# An antibody Fv against the copper chaperone CopZ

This face of CopZ, a copper chaperone from Carnobacteriaceae, poses a problem of mixed charge. Its helices and loops present several carboxylates alongside an arginine and small, uncharged side chains. A binder has to accommodate both signs of charge while fitting closely over the ground between them.

Target sequence: MRKEITIEGMKCEGCSNAVKQRFLGVEGVNDVVVNLEAKSALIEGNSAIDENELRESLSDTNYSVVGIKEMDA

Starting Fv: VH: QVQLVQSGAEVKKPGSSVKVSCKASGGTLSNSRVSWVRQAPGQGLEWMGGIHLIDGITNYAQKFQGRVTITADESSAYMELSSLRSEDTAVYYCATGPRGRPGKYFQYWGQGTLVTVSS VL: DIQMTQSPSTLSASVGDRVTITCRASQNVKYFLAWYQQKPGKAPNLLIYKADKLGTGVPSRFSGSGSGTEFTLTISSLQPDDLATYYCQQYSKTTTFGQGTKVEVK

All structures were computed, and each edit's effect was judged from a model's assessment of the interface, with nothing measured. H: and L: mark the binder's heavy and light chains, numbered sequentially, and unprefixed residues belong to CopZ. Each candidate was built on and compared with the incumbent, the best design up to that point.

## The heavy-chain loops and CDR-L1

The first candidate combined H:Ile57Phe + H:Gly100Asn + H:Arg101Ser. In CDR-H2, H:Ile57 rested on Thr61, while in CDR-H3 both old residues grazed Gly25 and the arginine also brushed Glu27. Predicted binding was essentially unchanged, so the starting design stayed. The phenylalanine reached beyond Thr61 to Asn62 and Tyr63, but light-chain packing on Asn52 and Glu53 thinned, possibly offsetting that.

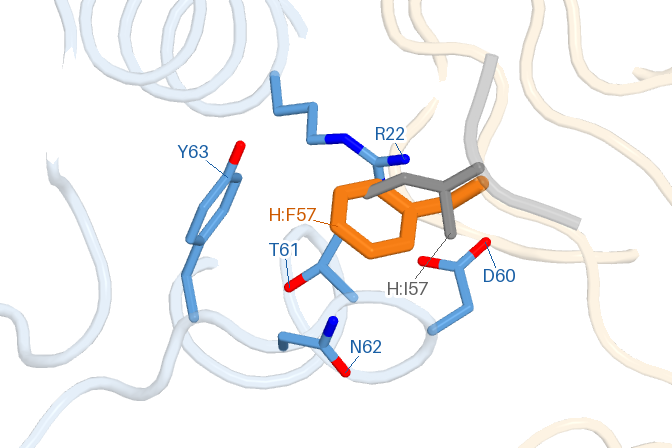
H:Ile57Phe near Arg22, Asp60, Thr61, Asn62 and Tyr63, with the old side chain gray, the new one orange and target residues blue. Only one of the repeated predictions is pictured each time, with dashes for its possible hydrogen bonds; the text counts only contacts that most of the models share.

L:Lys30Ile replaced a CDR-L1 lysine that lay against Asn52 and hydrogen-bonded to it. The edit was predicted to improve binding and was kept. Isoleucine retained only the packing, and L:Lys50 gained a salt bridge to Asp50. Shedding a flexible, charged side chain may have been worth more than its hydrogen bond.

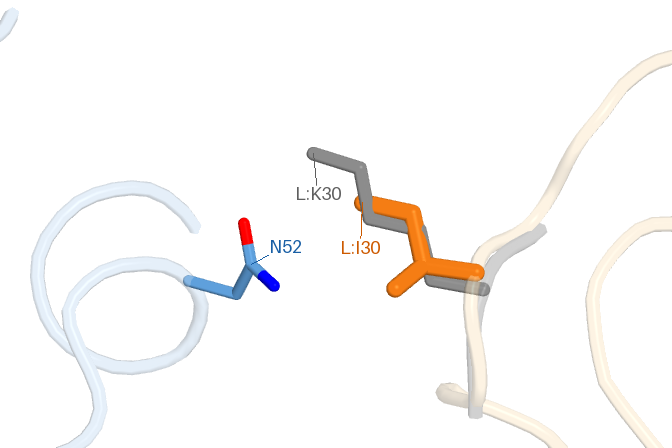
L:Lys30Ile beside Asn52.

H:His52Phe changed a CDR-H2 ring that packed against Arg22. Computed binding went up, and this candidate became the incumbent. Phenylalanine held the same contact, while H:Lys104 gained a hydrogen bond to the Glu56 backbone. A larger, nonpolar ring plausibly made a better partner for arginine, whose cationic group favors aromatic faces.

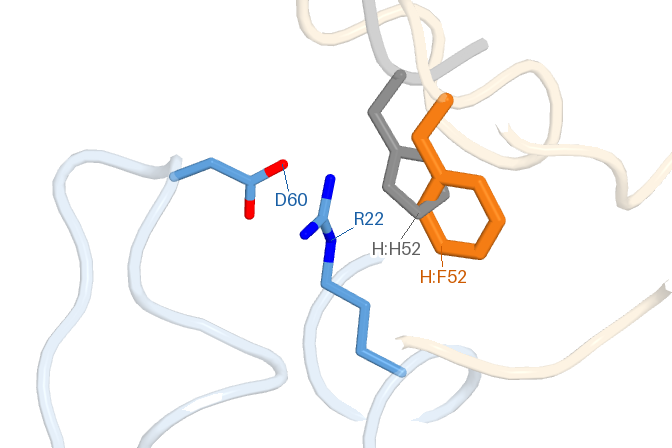
H:His52Phe with Arg22 and Asp60.

## Around Arg22, Asp60 and Thr61

H:Ile57Thr put a smaller, polar residue where isoleucine covered Thr61. The result was a large predicted loss. Threonine left Thr61 and only skimmed Arg22 and Asp60, and H:Lys104 lost its Asp60 packing and its bond to the Glu56 backbone. Since phenylalanine had been tolerated in combination, this position probably needed nonpolar bulk.

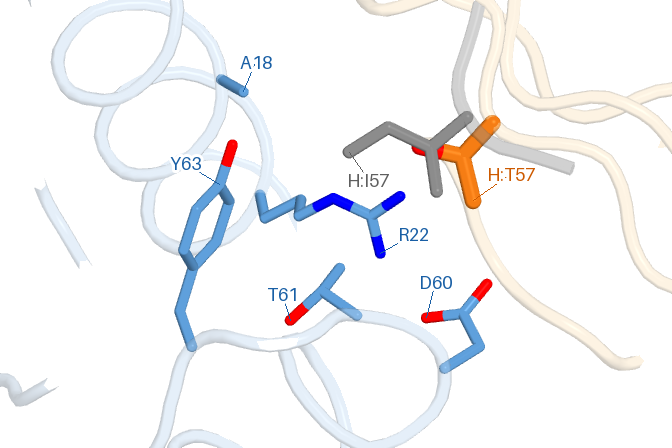
H:Ile57Thr among Ala18, Arg22, Asp60, Thr61 and Tyr63.

In CDR-H1, H:Arg33Tyr replaced an arginine that formed a salt bridge with Asp60 but also sat near the like-charged Arg22. This candidate was predicted to bind worse. Tyrosine hardly reached Asp60, and the hydrogen bond from the L:Ser92 backbone to Ser59 disappeared. The ion pair apparently outweighed any repulsion.

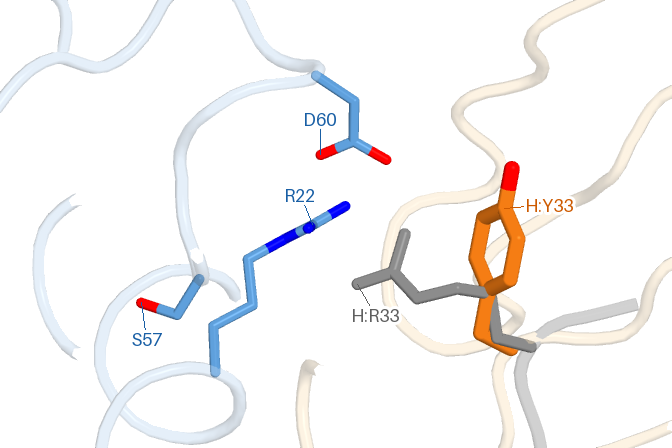
H:Arg33Tyr with Arg22, Ser57 and Asp60.

H:Asp55Glu lengthened the CDR-H2 carboxylate that paired with Arg22 and packed on Ala18. Computed binding fell sharply. Both contacts survived, but H:Ile57 came off Thr61 and H:Asn59 off Asp60. The extra methylene may have preserved the salt bridge only by displacing the rest of the loop.

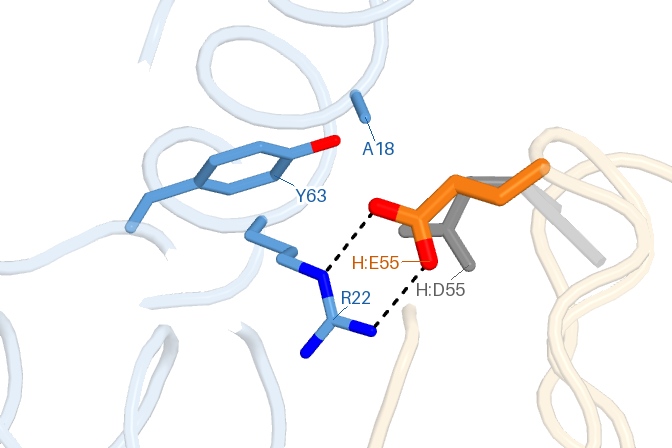
H:Asp55Glu with Ala18, Arg22 and Tyr63.

H:Phe52Ala + H:Ile57Lys + H:Gly100Phe altered the ring on Arg22, the isoleucine on Thr61 and the glycine skirting Gly25. Together they were predicted to impair binding. Alanine scarcely met Arg22, lysine lay on Asn62 instead of Thr61, and the new phenylalanine merely grazed Gly25. H:Asp55 also lost Ala18 and its salt bridge. A loosened CDR-H2 was a likely cause, though no edit was isolated.

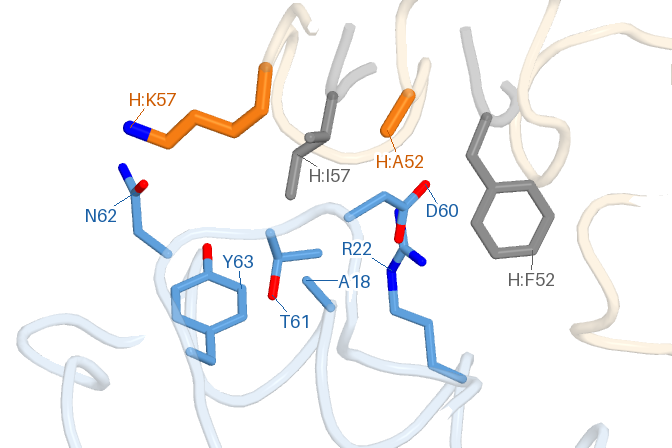
H:Ile57Lys and H:Phe52Ala among Ala18, Arg22, Asp60, Thr61, Asn62 and Tyr63.

## CDR-L3 and the interface rim

H:Gly100Phe + L:Tyr91Phe + L:Lys93Arg joined that same CDR-H3 edit to changes in CDR-L3, where the tyrosine lay against Glu56 and the lysine brushed Ser59 and Asp60. The combination gave a predicted gain and was carried forward whole. L:Phe91 stayed on Glu56, L:Arg93 settled against Ser59, and H:Phe100 remained marginal. H:Arg101 bonded to the Gly25 backbone, while the L:Lys50 bridge to Asp50 lapsed. A closer fit may have helped, but no single edit could be credited.

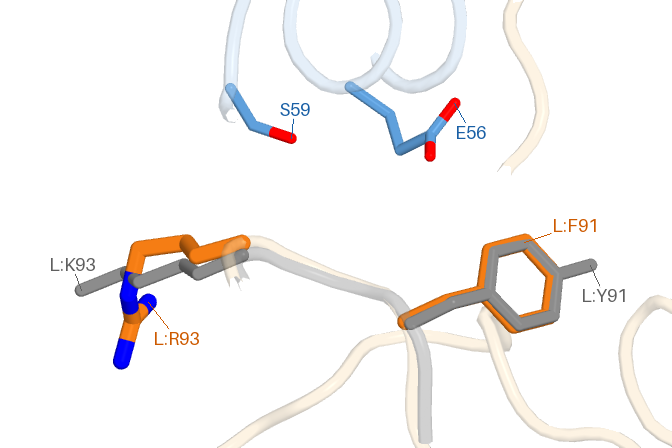
L:Lys93Arg and L:Tyr91Phe with Glu56 and Ser59.

H:Asn31Gly removed a CDR-H1 side chain with no steady target contact. It was predicted to bind better and took over as incumbent. Glycine made no lasting contact either, but H:Pro102 packed on Val26 and the backbones of H:Gly103 and H:Lys104 bonded to Glu56, as H:Arg101 released Gly25. Any benefit was presumably indirect, perhaps through added backbone freedom.

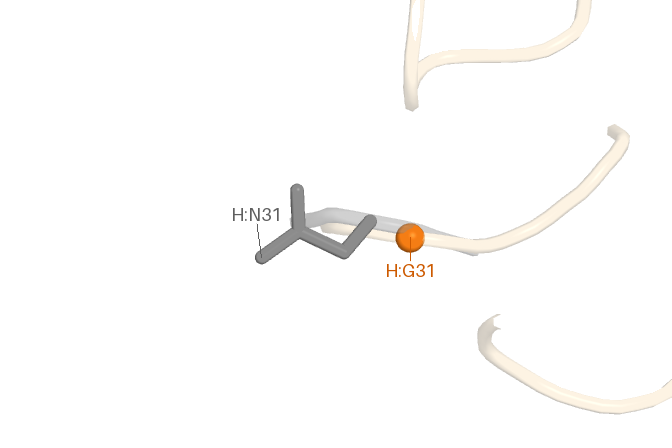
H:Asn31Gly, with no target residue close enough to draw.

L:Ile30Thr shrank the residue resting on Asn52. Computed binding held level, and isoleucine stayed. Threonine made only glancing contact, suggesting that the earlier gain here owed more to removing lysine than to nonpolar packing.

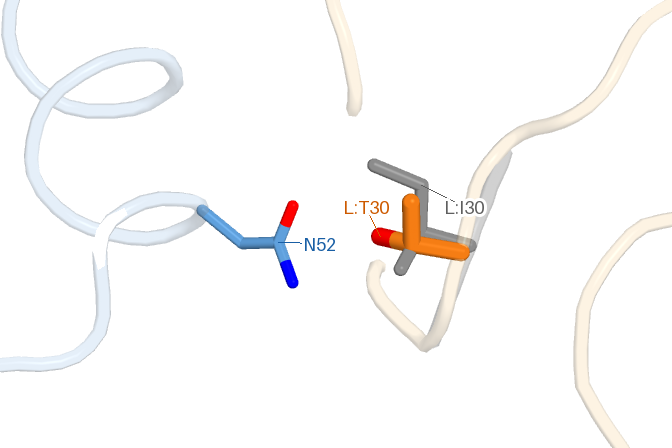
L:Ile30Thr beside Asn52.

L:Tyr31Arg exchanged a tyrosine that hydrogen-bonded to Asp50 and leaned on Asn52. There was no clear predicted gain or loss, and the edit was dropped. Arginine found no stable partner despite the nearby acids. The CDR-H3 contacts that had arrived with H:Gly31 also vanished, so they were at best an incomplete explanation of that gain.

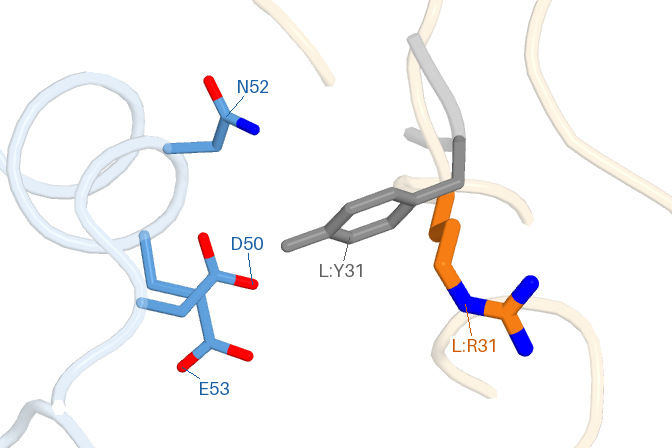
L:Tyr31Arg near Asp50, Asn52 and Glu53.

H:Phe100Leu swapped the ring at the fringe of Gly25 for an aliphatic group. The candidate was predicted to bind about as well, leaving the incumbent in place. Leucine was equally peripheral, so aromaticity seemed unnecessary here.

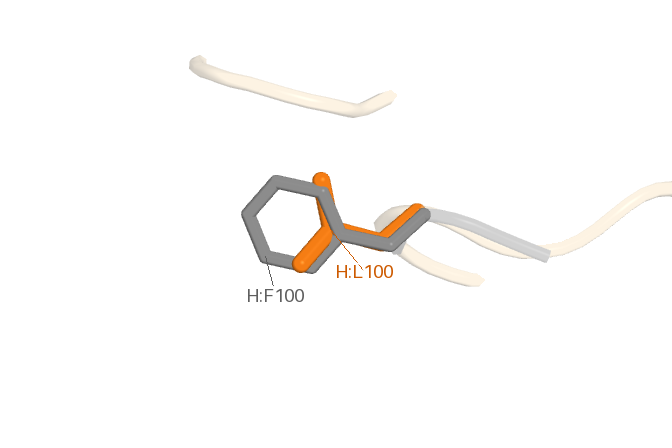
H:Phe100Leu, with no target residue near enough to show.

## The Ala18 to Val26 stretch and the acids beside it

H:Ile54Gln + H:Asp55Glu + H:Pro102Gln changed the isoleucine on Gln21, the aspartate on Ala18 and Arg22, and the proline covering Gly25, Val26 and Ser57. They were predicted to impair binding severely. H:Gln54 lost steady contact and H:Ile57 left Tyr63, although H:Glu55 kept the salt bridge and H:Gln102 added Arg22 packing and a backbone bond to Gly25. H:Asp55Glu had caused a large predicted loss alone, so the other edits could not be judged.

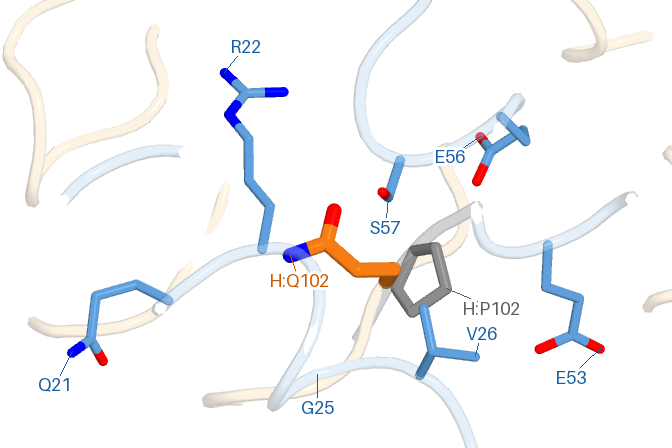
H:Pro102Gln among Gln21, Arg22, Gly25, Val26, Glu53, Glu56 and Ser57.

H:Ile54Leu rearranged the branching of the side chain on Gln21. Predicted binding stayed much the same, and isoleucine was retained. Leucine made the same contact, so the exact shape appeared to matter little.

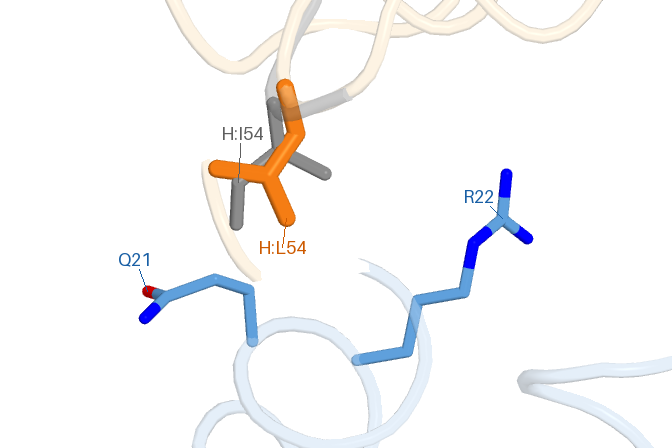
H:Ile54Leu with Gln21 and Arg22.

H:Arg33Lys kept the positive charge that paired with Asp60 close to Arg22. Computed binding went down. Lysine preserved the salt bridge and avoided the like-charge approach, but H:Pro102 shifted from Gly25 and Val26 toward Arg22. Taken with the tyrosine result, this suggested that arginine's reach or flat guanidinium group mattered beyond its charge.

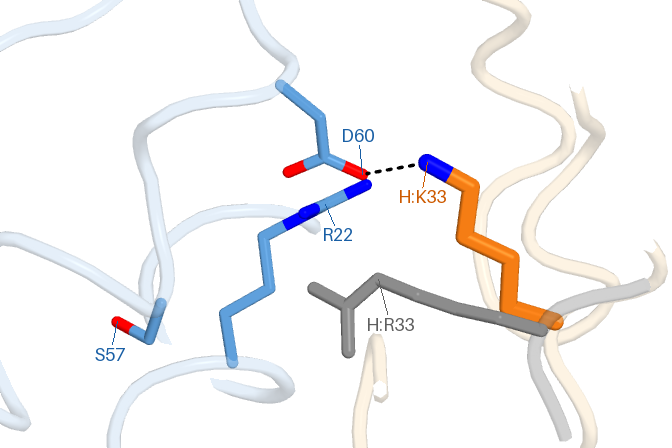
H:Arg33Lys with Arg22, Ser57 and Asp60.

H:Pro102Ala removed the ring lying over Gly25, Val26 and Ser57. The predicted effect was neutral, and proline stayed. Alanine kept Val26 and formed a backbone hydrogen bond with Gly25. Its amide hydrogen, which proline lacks, may have compensated for the reduced packing.

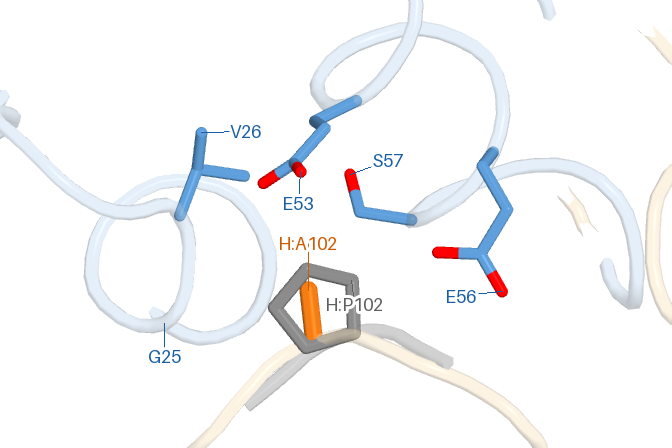
H:Pro102Ala near Gly25, Val26, Glu53, Glu56 and Ser57.

In CDR-L2, L:Lys50Asn neutralized the salt-bridge partner of Glu53. Computed binding hardly moved, and the incumbent stood. Asparagine only brushed Glu53, so the ion pair probably contributed little, as is common when water competes for both charges.

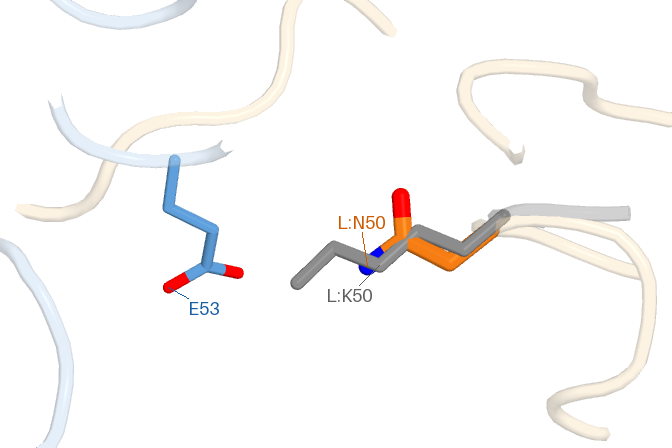
L:Lys50Asn beside Glu53.

H:Ile54Thr + H:Asp55Glu + H:Gly103Glu altered the Gln21 contact, the partner of Arg22 and the glycine whose backbone bonded to Glu56. This candidate was predicted to bind far worse. Threonine nearly lost Gln21, H:Glu55 again kept its salt bridge, and H:Glu103 placed a negative charge near Glu53 while the CDR-H3 backbone bonds to Glu56 disappeared. Repulsion may have contributed, but H:Asp55Glu alone could have explained the loss.

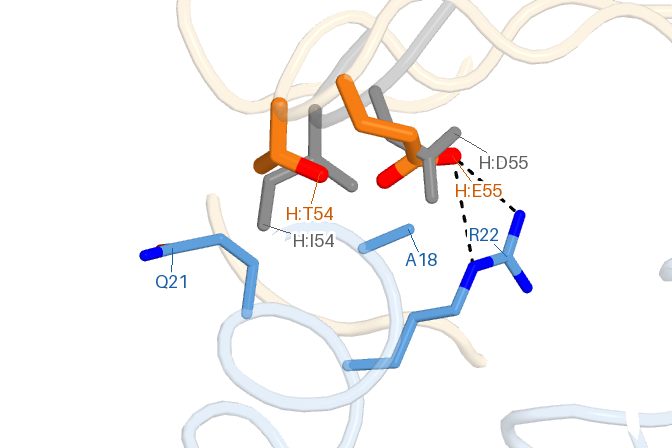
H:Asp55Glu and H:Ile54Thr with Ala18, Gln21 and Arg22.

## What this face of CopZ wants

The best design carried H:Asn31Gly + H:His52Phe + H:Gly100Phe + L:Lys30Ile + L:Tyr91Phe + L:Lys93Arg. It showed a large predicted gain over the start, with a confidently modelled interface.

Best design: VH: QVQLVQSGAEVKKPGSSVKVSCKASGGTLSGSRVSWVRQAPGQGLEWMGGIFLIDGITNYAQKFQGRVTITADESSAYMELSSLRSEDTAVYYCATGPRFRPGKYFQYWGQGTLVTVSS VL: DIQMTQSPSTLSASVGDRVTITCRASQNVIYFLAWYQQKPGKAPNLLIYKADKLGTGVPSRFSGSGSGTEFTLTISSLQPDDLATYYCQQFSRTTTFGQGTKVEVK

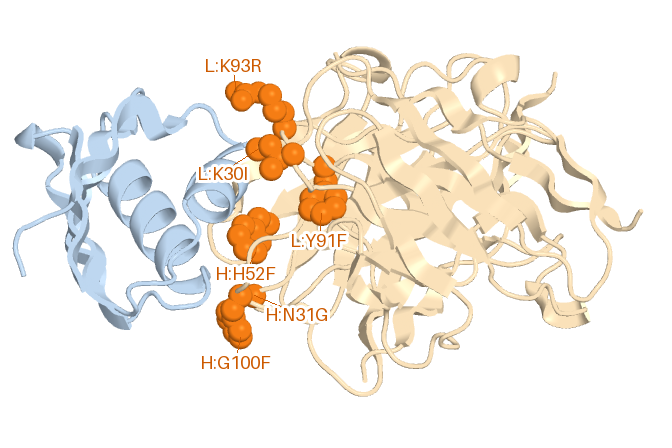
The whole final complex, with CopZ pale blue, the Fv pale orange and side chains that differ from the start as orange spheres.

The predictions favored a precise fit around Arg22, Asp60 and Thr61: phenylalanine at H:52 and the short aspartate at H:55 against Arg22, arginine at H:33 for Asp60, and a bulky nonpolar residue at H:57 over Thr61. They also favored glycine at H:31, an uncharged residue at L:30 and, only as a group, H:Phe100, L:Phe91 and L:Arg93. H:Lys104 engaged Glu56, Ser59 and Asp60 in the final model, but was never varied.

There was latitude for leucine at H:54 or H:100, alanine at H:102, arginine at L:31 and asparagine at L:50. The predictions argued against glutamate at H:55, threonine at H:57, lysine or tyrosine at H:33 and, less certainly, an acid at H:103. Around Arg22 and Asp60, matching the charge was not enough, and the models favored side chains of the right length and shape as well.